Mutating an antibody Fv against a DUF3223 protein

The target is a DUF3223 domain-containing protein from Enterobacterales.

Target sequence: MVYIVADKFYSTKEEIKIEAQRILNKSVMGSKIEGDDYLFLLSLFQNHSEWENKSKGGFSEIITGKASHGTTCFYLKKERNLEDISFIHAIKCLKPKKE

Starting Fv, numbered sequentially along each chain: VH: QVQLVQSGAEVKKPGASVKVSCKASGYISTSVFINWVRQAPRQGLEWMGMILLKYVFQRYAQKFKDRVTMTRDTSTSTVYMELSSLRSEDTAVYYCARNDRFSIPNAFDYWGQGTLVTVSS VL: DIVMTQTPLSLSVTPGQPASISCRSSESLLNSRGYMYLYWYLHKPGQPPQLLIYLVSKRDSGVPDRFSGSGSGTDFTLKISRVEAEDVGVYYCMQNQHYPFTFGGGTKVEIK

Computed backbone of the complex, before any changes:
């Protein structure tokens, strides 16, 4: 049993958390996430229980920004606003698949 | 059942552009990419790039980066590949092929029928 | 770009005899998680390409068991244990480990 995020296989949710944290830490505040990092996050976030609601109306980018308590988190950049989205919660929602 | 249907053959002059469509029907997930692969006469297969059908993402092979544009119409599940500044060596059959990159097998499992583009003066 | 080199360029095979096609990548396709994103496609005359083998050795649904894939690192092989008339076409290996995705030059299989 494995987890699949984008085109990569993971044995544990901890490995996925480490990768998401790497992307978050490497990102410049407010900059857009690009390339394979974007595909990883897009794939991961589609597992979020609120994905349908949070992505409703479309979005153009995934960016980083400060949350209300000063921590850095990911946002979906929409036409008129930013929608926060938790990678920790998305990881909790992941389900394993047979190889 | 998944099916990819492409627009018909085109004849173009050097320097023109061509826009080929690929309509996906049947199952369409949020993780489906449409890839464009071409085959010139007596040559092998060449990947040109890909576009994610339901969200904003494109990636082009460096060779085509300055001449190719891929767009999509999510309401009709249709993607378009536009190749500009056409040359005679762009004469080829252009295929769209899908992969579900977020699942196994992550392979081009469905292909369109191909679109012949002929570039001649 | 990863160059995929196929040999031979063509095969002329008596029906019922085996065929073997080699594919060599210019760089290892083994990723950090132990997977190799190496695929085989068959392009039959008058049809679009079709998937035969994924992830080096796994047959796609409906592919006869006379087709087998193997290999590691940079060296990969497709074997057809007994070639049949329906197997005629051009076989391509392909990698999607690194961008751009690249195909081998193809191996044309014909019946003698």
């Amino acid at each position: 049993m494995v987890y699949i995020v984008a085109d990569k296989f993971y044995s544990t949710k901890e490995e996925i958390k480490i990768e998401a944290q790497r992307i978050l830490n490497k990102s410049v505040m407010g900059s857009k996430i690009e390339g394979d990092d974007y595909l990883f996050l897009l794939s991961l976030f589609q597992n979020h229980s609120e994905w349908e609601n949070k992505s409703k109306g479309g979005f153009s980018e995934i960016i980083t920004g400060k949350a209300s308590h000063g921590t850095t988190c990911f946002y979906l950049k929409k036409e008129r606003n930013l929608e926060d989205i938790s990678f920790i919660h998305a990881i909790k929602c992941l389900k394993p698949k047979k190889e | 059942q998944v099916q990819l249907v492409q627009s018909g053959a085109e004849v173009k002059k050097p320097g023109a552009s061509v826009k080929v469509s690929c309509k996906a029907s049947g199952y369409i997930s949020t993780s489906v990419f449409i890839n464009w692969v071409r085959q010139a006469p007596r040559q092998g297969l060449e990947w040109m790039g890909m576009i994610l059908l339901k969200y904003v993402f494109q990636r082009y092979a460096q060779k085509f980066k300055d001449r190719v544009t891929m767009t999509r119409d999510t309401s009709t599940s249709t993607v378009y590949m536009e190749l500009s500044s056409l040359r005679s060596e762009d004469t080829a059959v252009y295929y769209c092929a899908r992969n579900d990159r977020f699942s196994i097998p992550n392979a081009f499992d469905y292909w369109g029928q191909g679109t012949l583009v002929t570039v001649s003066s | 770009d990863i160059v995929m080199t196929q040999t031979p360029l063509s095969l002329s095979v008596t029906p019922g005899q085996p065929a073997s096609i080699s594919c060599r990548s210019s760089e290892s396709l083994l990723n950090s998680r132990g997977y190799m994103y190496l695929y085989w496609y068959l392009h039959k005359p008058g049809q679009p390409p079709q998937l035969l083998i994924y992830l080096v050795s796994k047959r796609d649904s409906g592919v006869p068991d006379r087709f087998s894939g193997s290999g590691s690192g940079t060296d990969f092989t497709l074997k057809i244990s007994r070639v049949e008339a329906e197997d005629v076409g051009v076989y391509y290996c392909m990698q999607n480990q690194h961008y751009p995705f690249t195909f081998g030059g193809g191996t044309k299989v014909e019946i003698k």

Nothing here is measured in the laboratory; all structures and binding effects are computed predictions.

The first design mutates VH threonine 30 to serine, tyrosine 55 to tryptophan and phenylalanine 57 to isoleucine. In the starting Fv, our template, the threonine hydrogen-bonds to target Gln46. The tyrosine lies against target Leu42, Trp51 and Phe59, hydrogen-bonding to Trp51, and the phenylalanine covers target Gly35, Tyr38 and Leu39. Together the mutations are predicted to impair binding severely, so the template stays. No reliable pose emerges. Reshaping two aromatic contacts may spoil the fit, but no single mutation can be blamed.

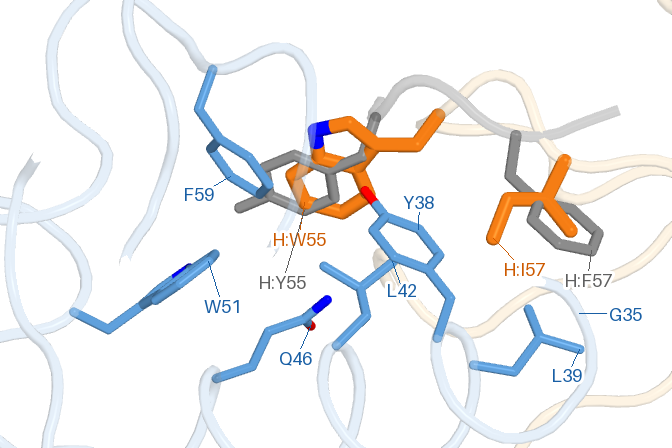
VH tyrosine 55 to tryptophan and phenylalanine 57 to isoleucine near target Tyr38, Leu39 and Trp51, with old side chains gray, new ones orange and target residues blue. Here and below, any dashes link polar atoms that lie close in one sampled model; the text goes by what most predictions agree on, which may be fewer bonds.

Next comes VL tyrosine 35 to valine. The tyrosine rests on target Phe9 and hydrogen-bonds to target Glu99. The change hurts predicted binding and is dropped. Valine still touches Phe9, but it has no hydroxyl for Glu99 and offers less surface, which likely explains the loss.

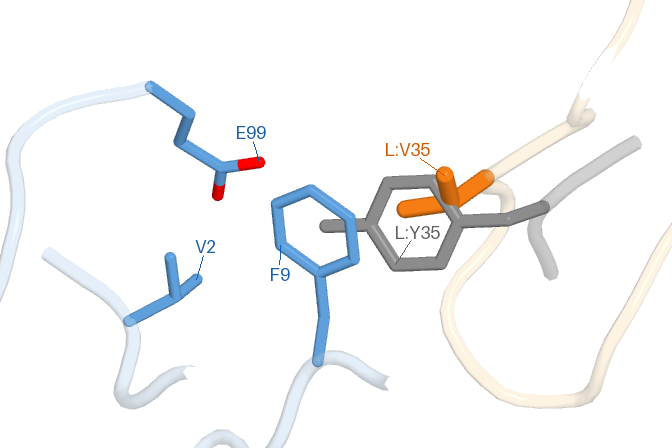
VL tyrosine 35 to valine, with target Val2, Phe9 and Glu99.

Now we mutate VH asparagine 99 to lysine, in CDR-H3, where the asparagine makes no lasting contact with the target. Versus the template, this design is predicted to bind better, and it becomes the new template. The lysine lies against target Asp7 and forms a salt bridge with it, while other binder residues gain contacts with target Phe9, Glu15 and Gln46. A longer, positive side chain apparently reaches a carboxylate that asparagine leaves unused.

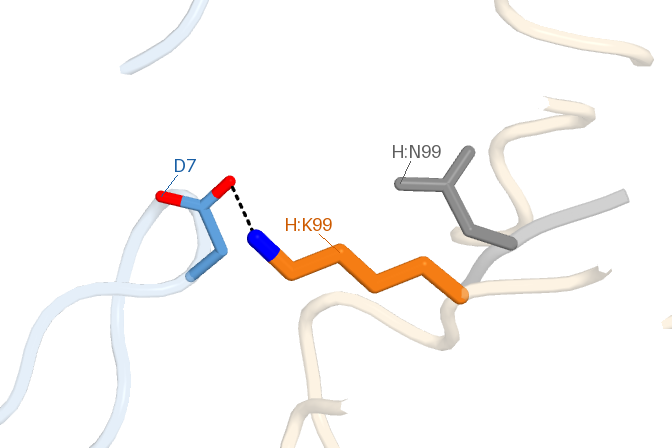
VH asparagine 99 to lysine, with target Asp7.

The next design combines VH phenylalanine 57 to aspartate, VH lysine 99 to histidine and VL tyrosine 37 to aspartate. The old residues touch target Leu39, Asp7 and the Lys8–Phe9 stretch, respectively. If we introduce all three, we can expect much looser binding, so none is kept. The Fv cannot be placed with confidence. Plausibly, mostly uncharged histidine gives up the salt bridge while the aspartates put charge where rings used to pack.

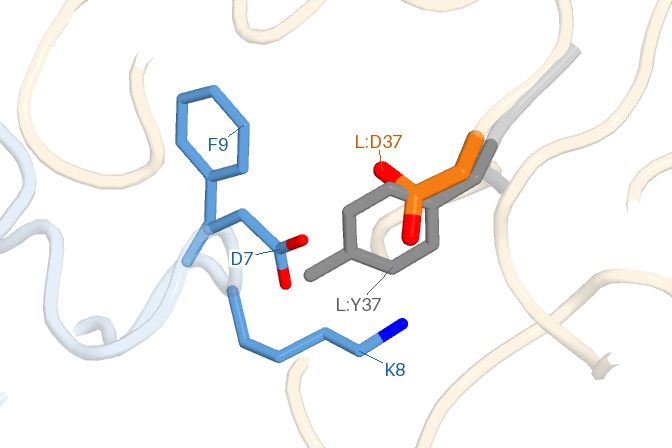
VL tyrosine 37 to aspartate, laid onto the template's pose beside target Asp7, Lys8 and Phe9.

Consider VL tyrosine 37 to methionine alone. The tyrosine contacts target Lys8 and Phe9 and hydrogen-bonds to the Phe9 backbone. This mutation makes little difference to predicted binding, and the template stands. Methionine keeps the Phe9 contact, while VL Tyr35 switches its hydrogen bond from target Ser11 to Glu99. A long, flexible nonpolar side chain seems an adequate substitute.

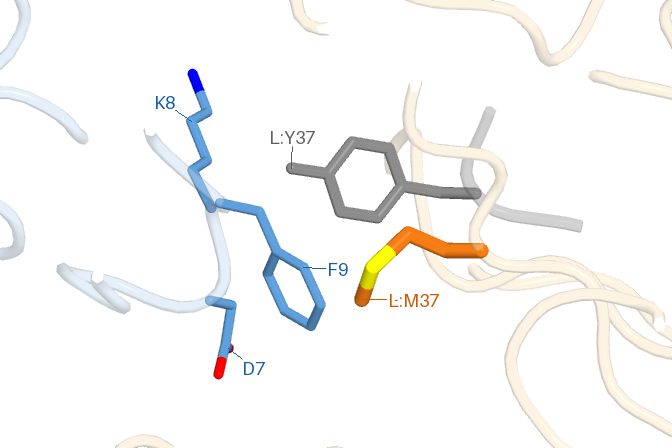
VL tyrosine 37 to methionine, with target Asp7, Lys8 and Phe9.

In CDR-H3 we try VH arginine 101 to leucine. The arginine lies along target Asp7 and hydrogen-bonds to Ser43 and Gln46 on a target helix. The change helps modelled binding and enters the template. Leucine nestles against target Ala6 and Leu39, and its backbone hydrogen-bonds to the Asp7 backbone. This small nonpolar patch probably suits leucine better than arginine, whose charge is costly to pull out of water.

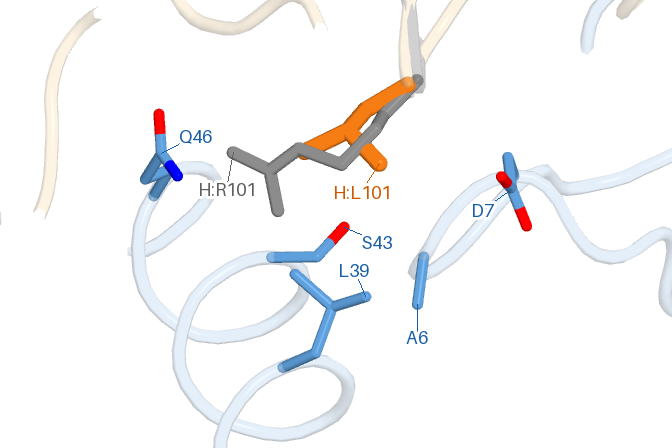
VH arginine 101 to leucine, with target Ala6, Asp7, Leu39, Ser43 and Gln46.

One position along, we mutate VH phenylalanine 102 to asparagine. The ring leans on target Ser43 and Gln46, and the backbone hydrogen-bonds to target Lys97. Versus the template, the design is predicted to bind about equally well and is set aside. Asparagine keeps the Lys97 bond and adds hydrogen bonds to the target backbone at Ala6 and Ser43, which may offset the lost packing.

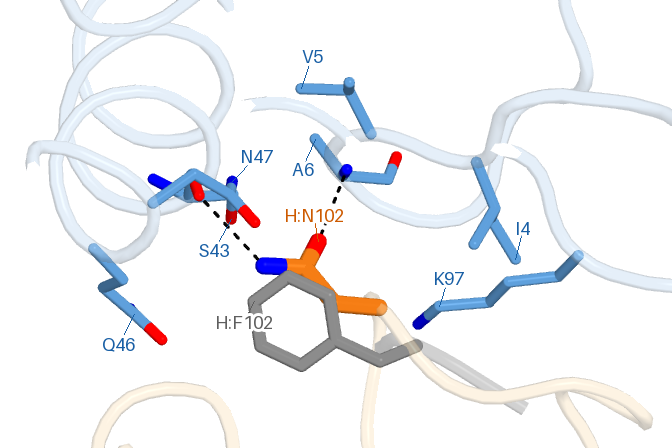
VH phenylalanine 102 to asparagine, with target Ala6, Ser43, Gln46 and Lys97.

Another design takes VH leucine 101 to aspartate, VL arginine 33 to threonine and VL tyrosine 35 to asparagine. On the target, the leucine meets Ala6, Asp7 and Leu39, the arginine Phe9, Tyr10 and Glu15, and the tyrosine Val2, Phe9 and Ser11. With these mutations we can expect far looser binding, and we keep the template. No dependable structure results. Repulsion from target Asp7 and lost packing around target Phe9 could both contribute.

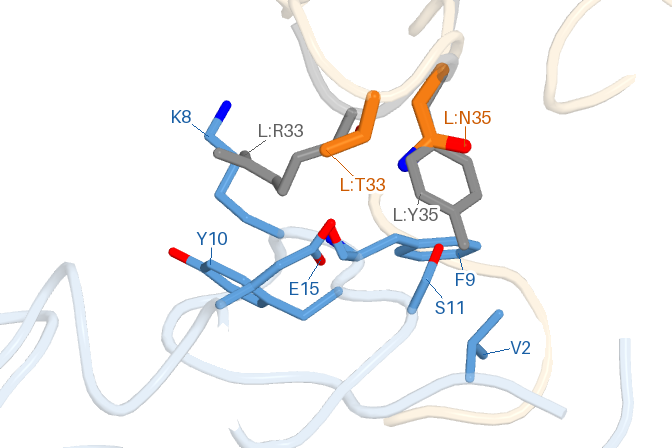
VL arginine 33 to threonine and tyrosine 35 to asparagine, laid onto the template's pose near target Phe9, Tyr10 and Glu15.

In CDR-H1 we mutate VH serine 31 to asparagine. The serine hydrogen-bonds to target Gln46. The mutation makes essentially no difference to computed binding and is not adopted here. Asparagine bonds to the same Gln46, so the two small polar residues appear to do the same job.

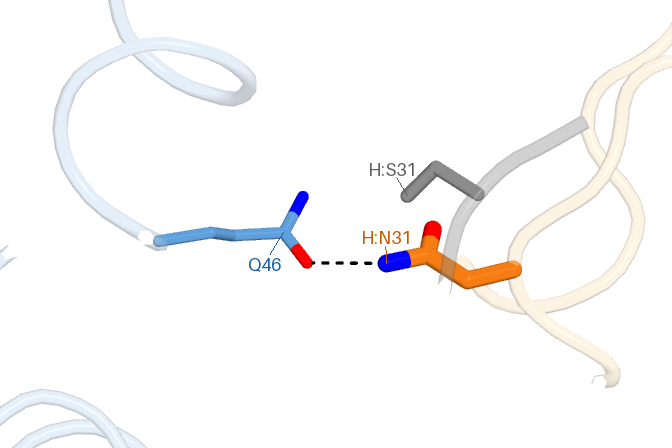
VH serine 31 to asparagine, with target Gln46.

Next are VH phenylalanine 33 to arginine, VH arginine 59 to proline and VL tyrosine 37 to proline. The phenylalanine touches target Leu39, the arginine pairs with target Asp36, and the tyrosine meets target Lys8 and the Phe9 backbone. The combination hurts predicted binding badly and is discarded. Its pose is too uncertain to read, but charge beside a leucine, a missing salt bridge and backbone distortion by proline are all possible causes.

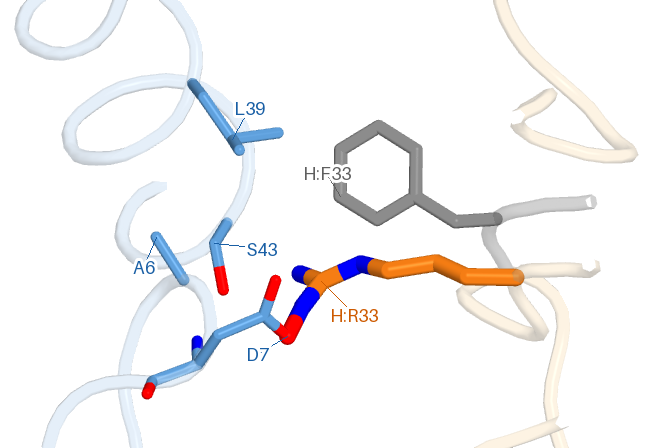
VH phenylalanine 33 to arginine, with target Ala6, Asp7, Leu39 and Ser43.

Now take VL tyrosine 37 to valine, again replacing the residue that meets target Lys8 and the Phe9 backbone. Versus the template, it is predicted to bind worse, so tyrosine stays. Valine touches only Phe9, VH Lys99 and VH Asn106 lose contacts with target Asp7, and VL Arg33 sits near the like-charged target Lys8. Since methionine is tolerated without a hydroxyl, valine's short, branched shape is the likelier problem.

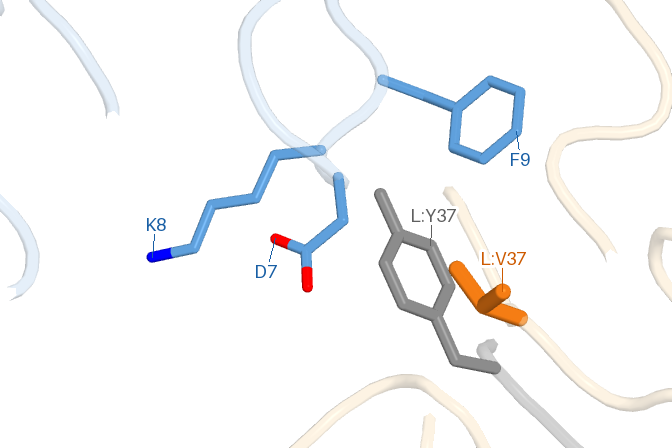
VL tyrosine 37 to valine, with target Asp7, Lys8 and Phe9.

We then combine VH serine 31 to asparagine, VH asparagine 106 to glutamine and VL aspartate 60 to phenylalanine. The serine bonds to target Gln46, VH Asn106 touches target Asp7 and Phe9 and bonds to the Asp7 backbone, and the aspartate has no stable partner on the target. If we introduce these, we can expect tighter binding, and this becomes the template. VH Asn31 keeps the Gln46 bond, VH Gln106 trades the backbone bond for contact with target Ile4, and VL Phe60 stays unengaged. Glutamine's extra reach may help, though its effect is not isolated.

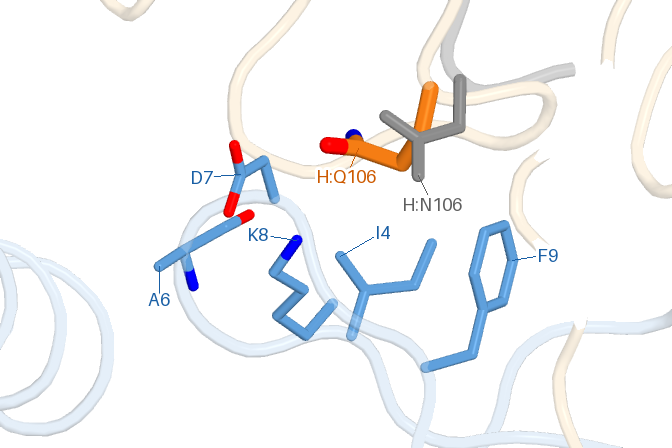
VH asparagine 106 to glutamine, with target Ile4, Asp7 and Phe9.

The following design mutates VH lysine 54 to arginine, VL tyrosine 35 to proline and VL leucine 55 to lysine. VH Lys54 has no regular target contact, the tyrosine meets target Val2, Phe9, Tyr10 and Ser11, and the leucine rests on target Phe9. The set is predicted to impair binding greatly and is dropped. VH Arg54 gains a salt bridge to target Glu52, but both new VL residues touch only Phe9. Losing the tyrosine's broad contact and placing charge by that ring may outweigh the new bridge.

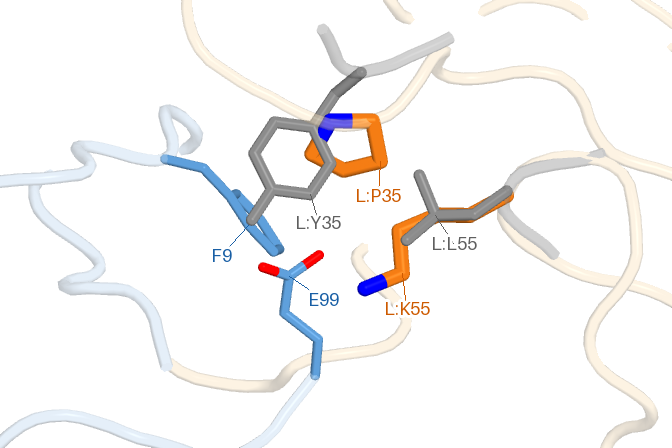
VL tyrosine 35 to proline and leucine 55 to lysine near target Phe9 and Glu99, with the template laid onto the new pose.

In CDR-H2 we try VH phenylalanine 57 to tyrosine. The phenylalanine covers target Gly35, Tyr38 and Leu39. The change is neutral for predicted binding, leaving the template as it is. Tyrosine retains the Tyr38 and Leu39 contacts, suggesting that the ring does the work and the hydroxyl adds little.

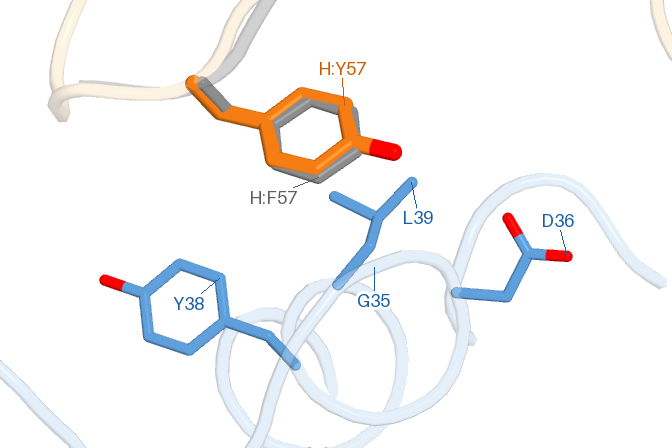
VH phenylalanine 57 to tyrosine, with target Gly35, Asp36, Tyr38 and Leu39.

That same mutation now accompanies VH isoleucine 104 to tyrosine and VL tyrosine 54 to asparagine. The isoleucine sits among target Ile4, Phe9, Lys97 and Glu99, while VL Tyr54, in the framework, only grazes Glu99. Versus the template, the trio is predicted to bind worse and is not kept. VH Tyr57 behaves as before, VL Asn54 makes no lasting contact, and VH Tyr104 gains target Val2 but loses Ile4 and Lys97. Its ring may be too bulky there, although the framework mutation could also matter.

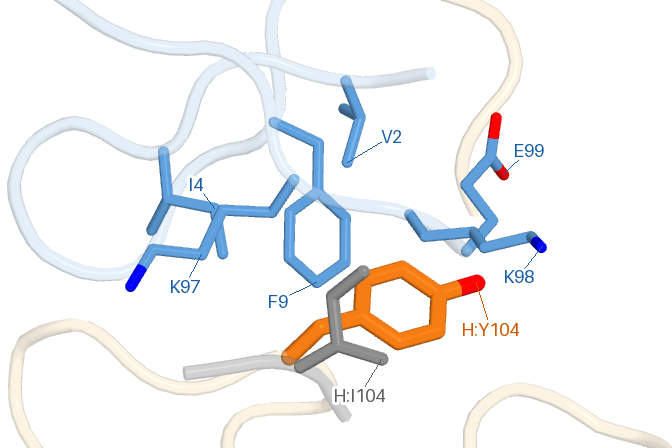
VH isoleucine 104 to tyrosine, with target Val2, Ile4, Phe9, Lys97 and Glu99.

Next we mutate VH serine 29 to leucine, VH phenylalanine 102 to asparagine and VL lysine 58 to asparagine. The serine has no persistent target contact, the phenylalanine leans on target Ser43 and Gln46, and the lysine forms a salt bridge with target Glu99. With all three we can expect tighter binding, and the design becomes the template. Neither VH Leu29 nor VL Asn58 engages the target, and VH Asn102 keeps just its backbone bond to target Lys97. Elsewhere, VH Asn31 gains contacts with target Ser43 and Gln46, but other contacts disappear. With VH Asn102 neutral alone earlier, the contacts do not clearly explain the gain.

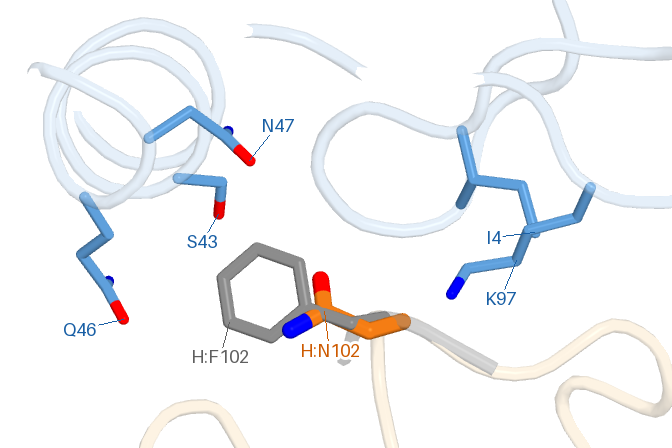
VH phenylalanine 102 to asparagine, with target Ser43, Gln46 and Lys97.

In CDR-L1 we try VL arginine 33 to alanine. The arginine lies against target Tyr10 and forms a salt bridge with target Glu15. The mutation is expected to impair binding, so arginine stays. Alanine touches target Phe9 and Tyr10 but cannot pair with Glu15, the likely source of the loss.

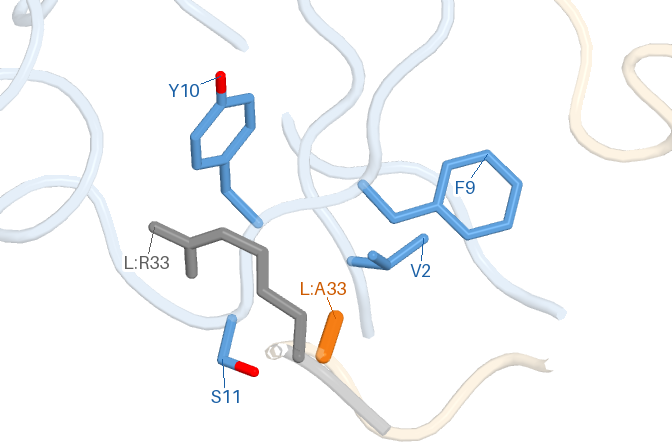
VL arginine 33 to alanine near target Phe9 and Tyr10, with the template laid onto the new pose.

Another design joins VL arginine 33 to alanine with VL serine 32 to lysine and VH phenylalanine 57 to tyrosine. The arginine holds target Tyr10 and Glu15, the serine has no stable target contact, and the phenylalanine covers target Gly35, Tyr38 and Leu39. The combination hurts predicted binding and is dropped. VL Ala33 and VH Tyr57 pack as they do alone, and VL Lys32 finds no partner. A neighboring positive charge apparently cannot replace the Glu15 salt bridge.

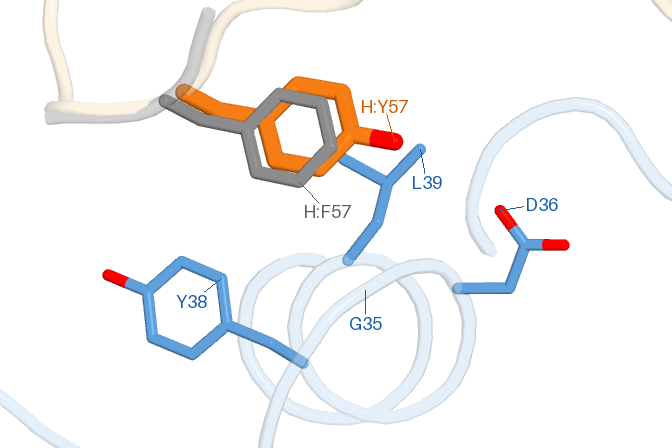
VH phenylalanine 57 to tyrosine, with target Gly35, Asp36, Tyr38 and Leu39.

The best design is the current template, predicted to bind far better than the starting Fv, with a confidently modelled interface. It carries VH Leu29, Asn31, Lys99, Leu101, Asn102 and Gln106, plus VL Asn58 and Phe60.

Its sequence: VH: QVQLVQSGAEVKKPGASVKVSCKASGYILTNVFINWVRQAPRQGLEWMGMILLKYVFQRYAQKFKDRVTMTRDTSTSTVYMELSSLRSEDTAVYYCARKDLNSIPQAFDYWGQGTLVTVSS VL: DIVMTQTPLSLSVTPGQPASISCRSSESLLNSRGYMYLYWYLHKPGQPPQLLIYLVSNRFSGVPDRFSGSGSGTDFTLKISRVEAEDVGVYYCMQNQHYPFTFGGGTKVEIK

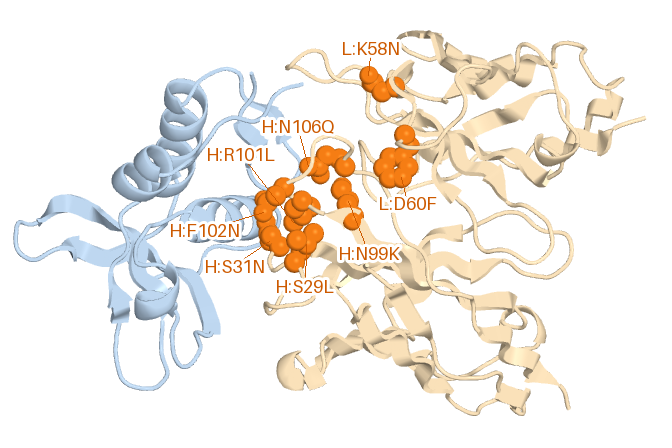
The whole complex, with the target pale blue, the Fv pale orange and side chains that differ from the start as orange spheres.

The predictions favor a binder that grips both the target's Ile4–Tyr10 stretch and its helical face around Leu39. The clearest gains come from lysine at VH 99, paired with target Asp7, and nonpolar leucine at VH 101, beside target Ala6. Arginine is favored at VL 33 for target Glu15, and VH Arg59 supplies a similar bridge to target Asp36, though it is never tested alone.

Around target Phe9, the predictions favor tyrosine at VL 35 and a large side chain, tyrosine or methionine, at VL 37. VL Leu55, VH Gln106 and, against target Ile4, VH Ile104 complete this region, with support only from combined mutations. On the helical face, either phenylalanine or tyrosine serves at VH 57, alongside the rings of VH Phe33 and VH Tyr55, and a small hydrogen-bonding residue at VH 31 meets target Gln46. The predictions argue against shrinking VL 33, 35 or 37 and, less directly, against prolines at contact positions, acidic residues near target Asp7 and charges in place of nonpolar packing.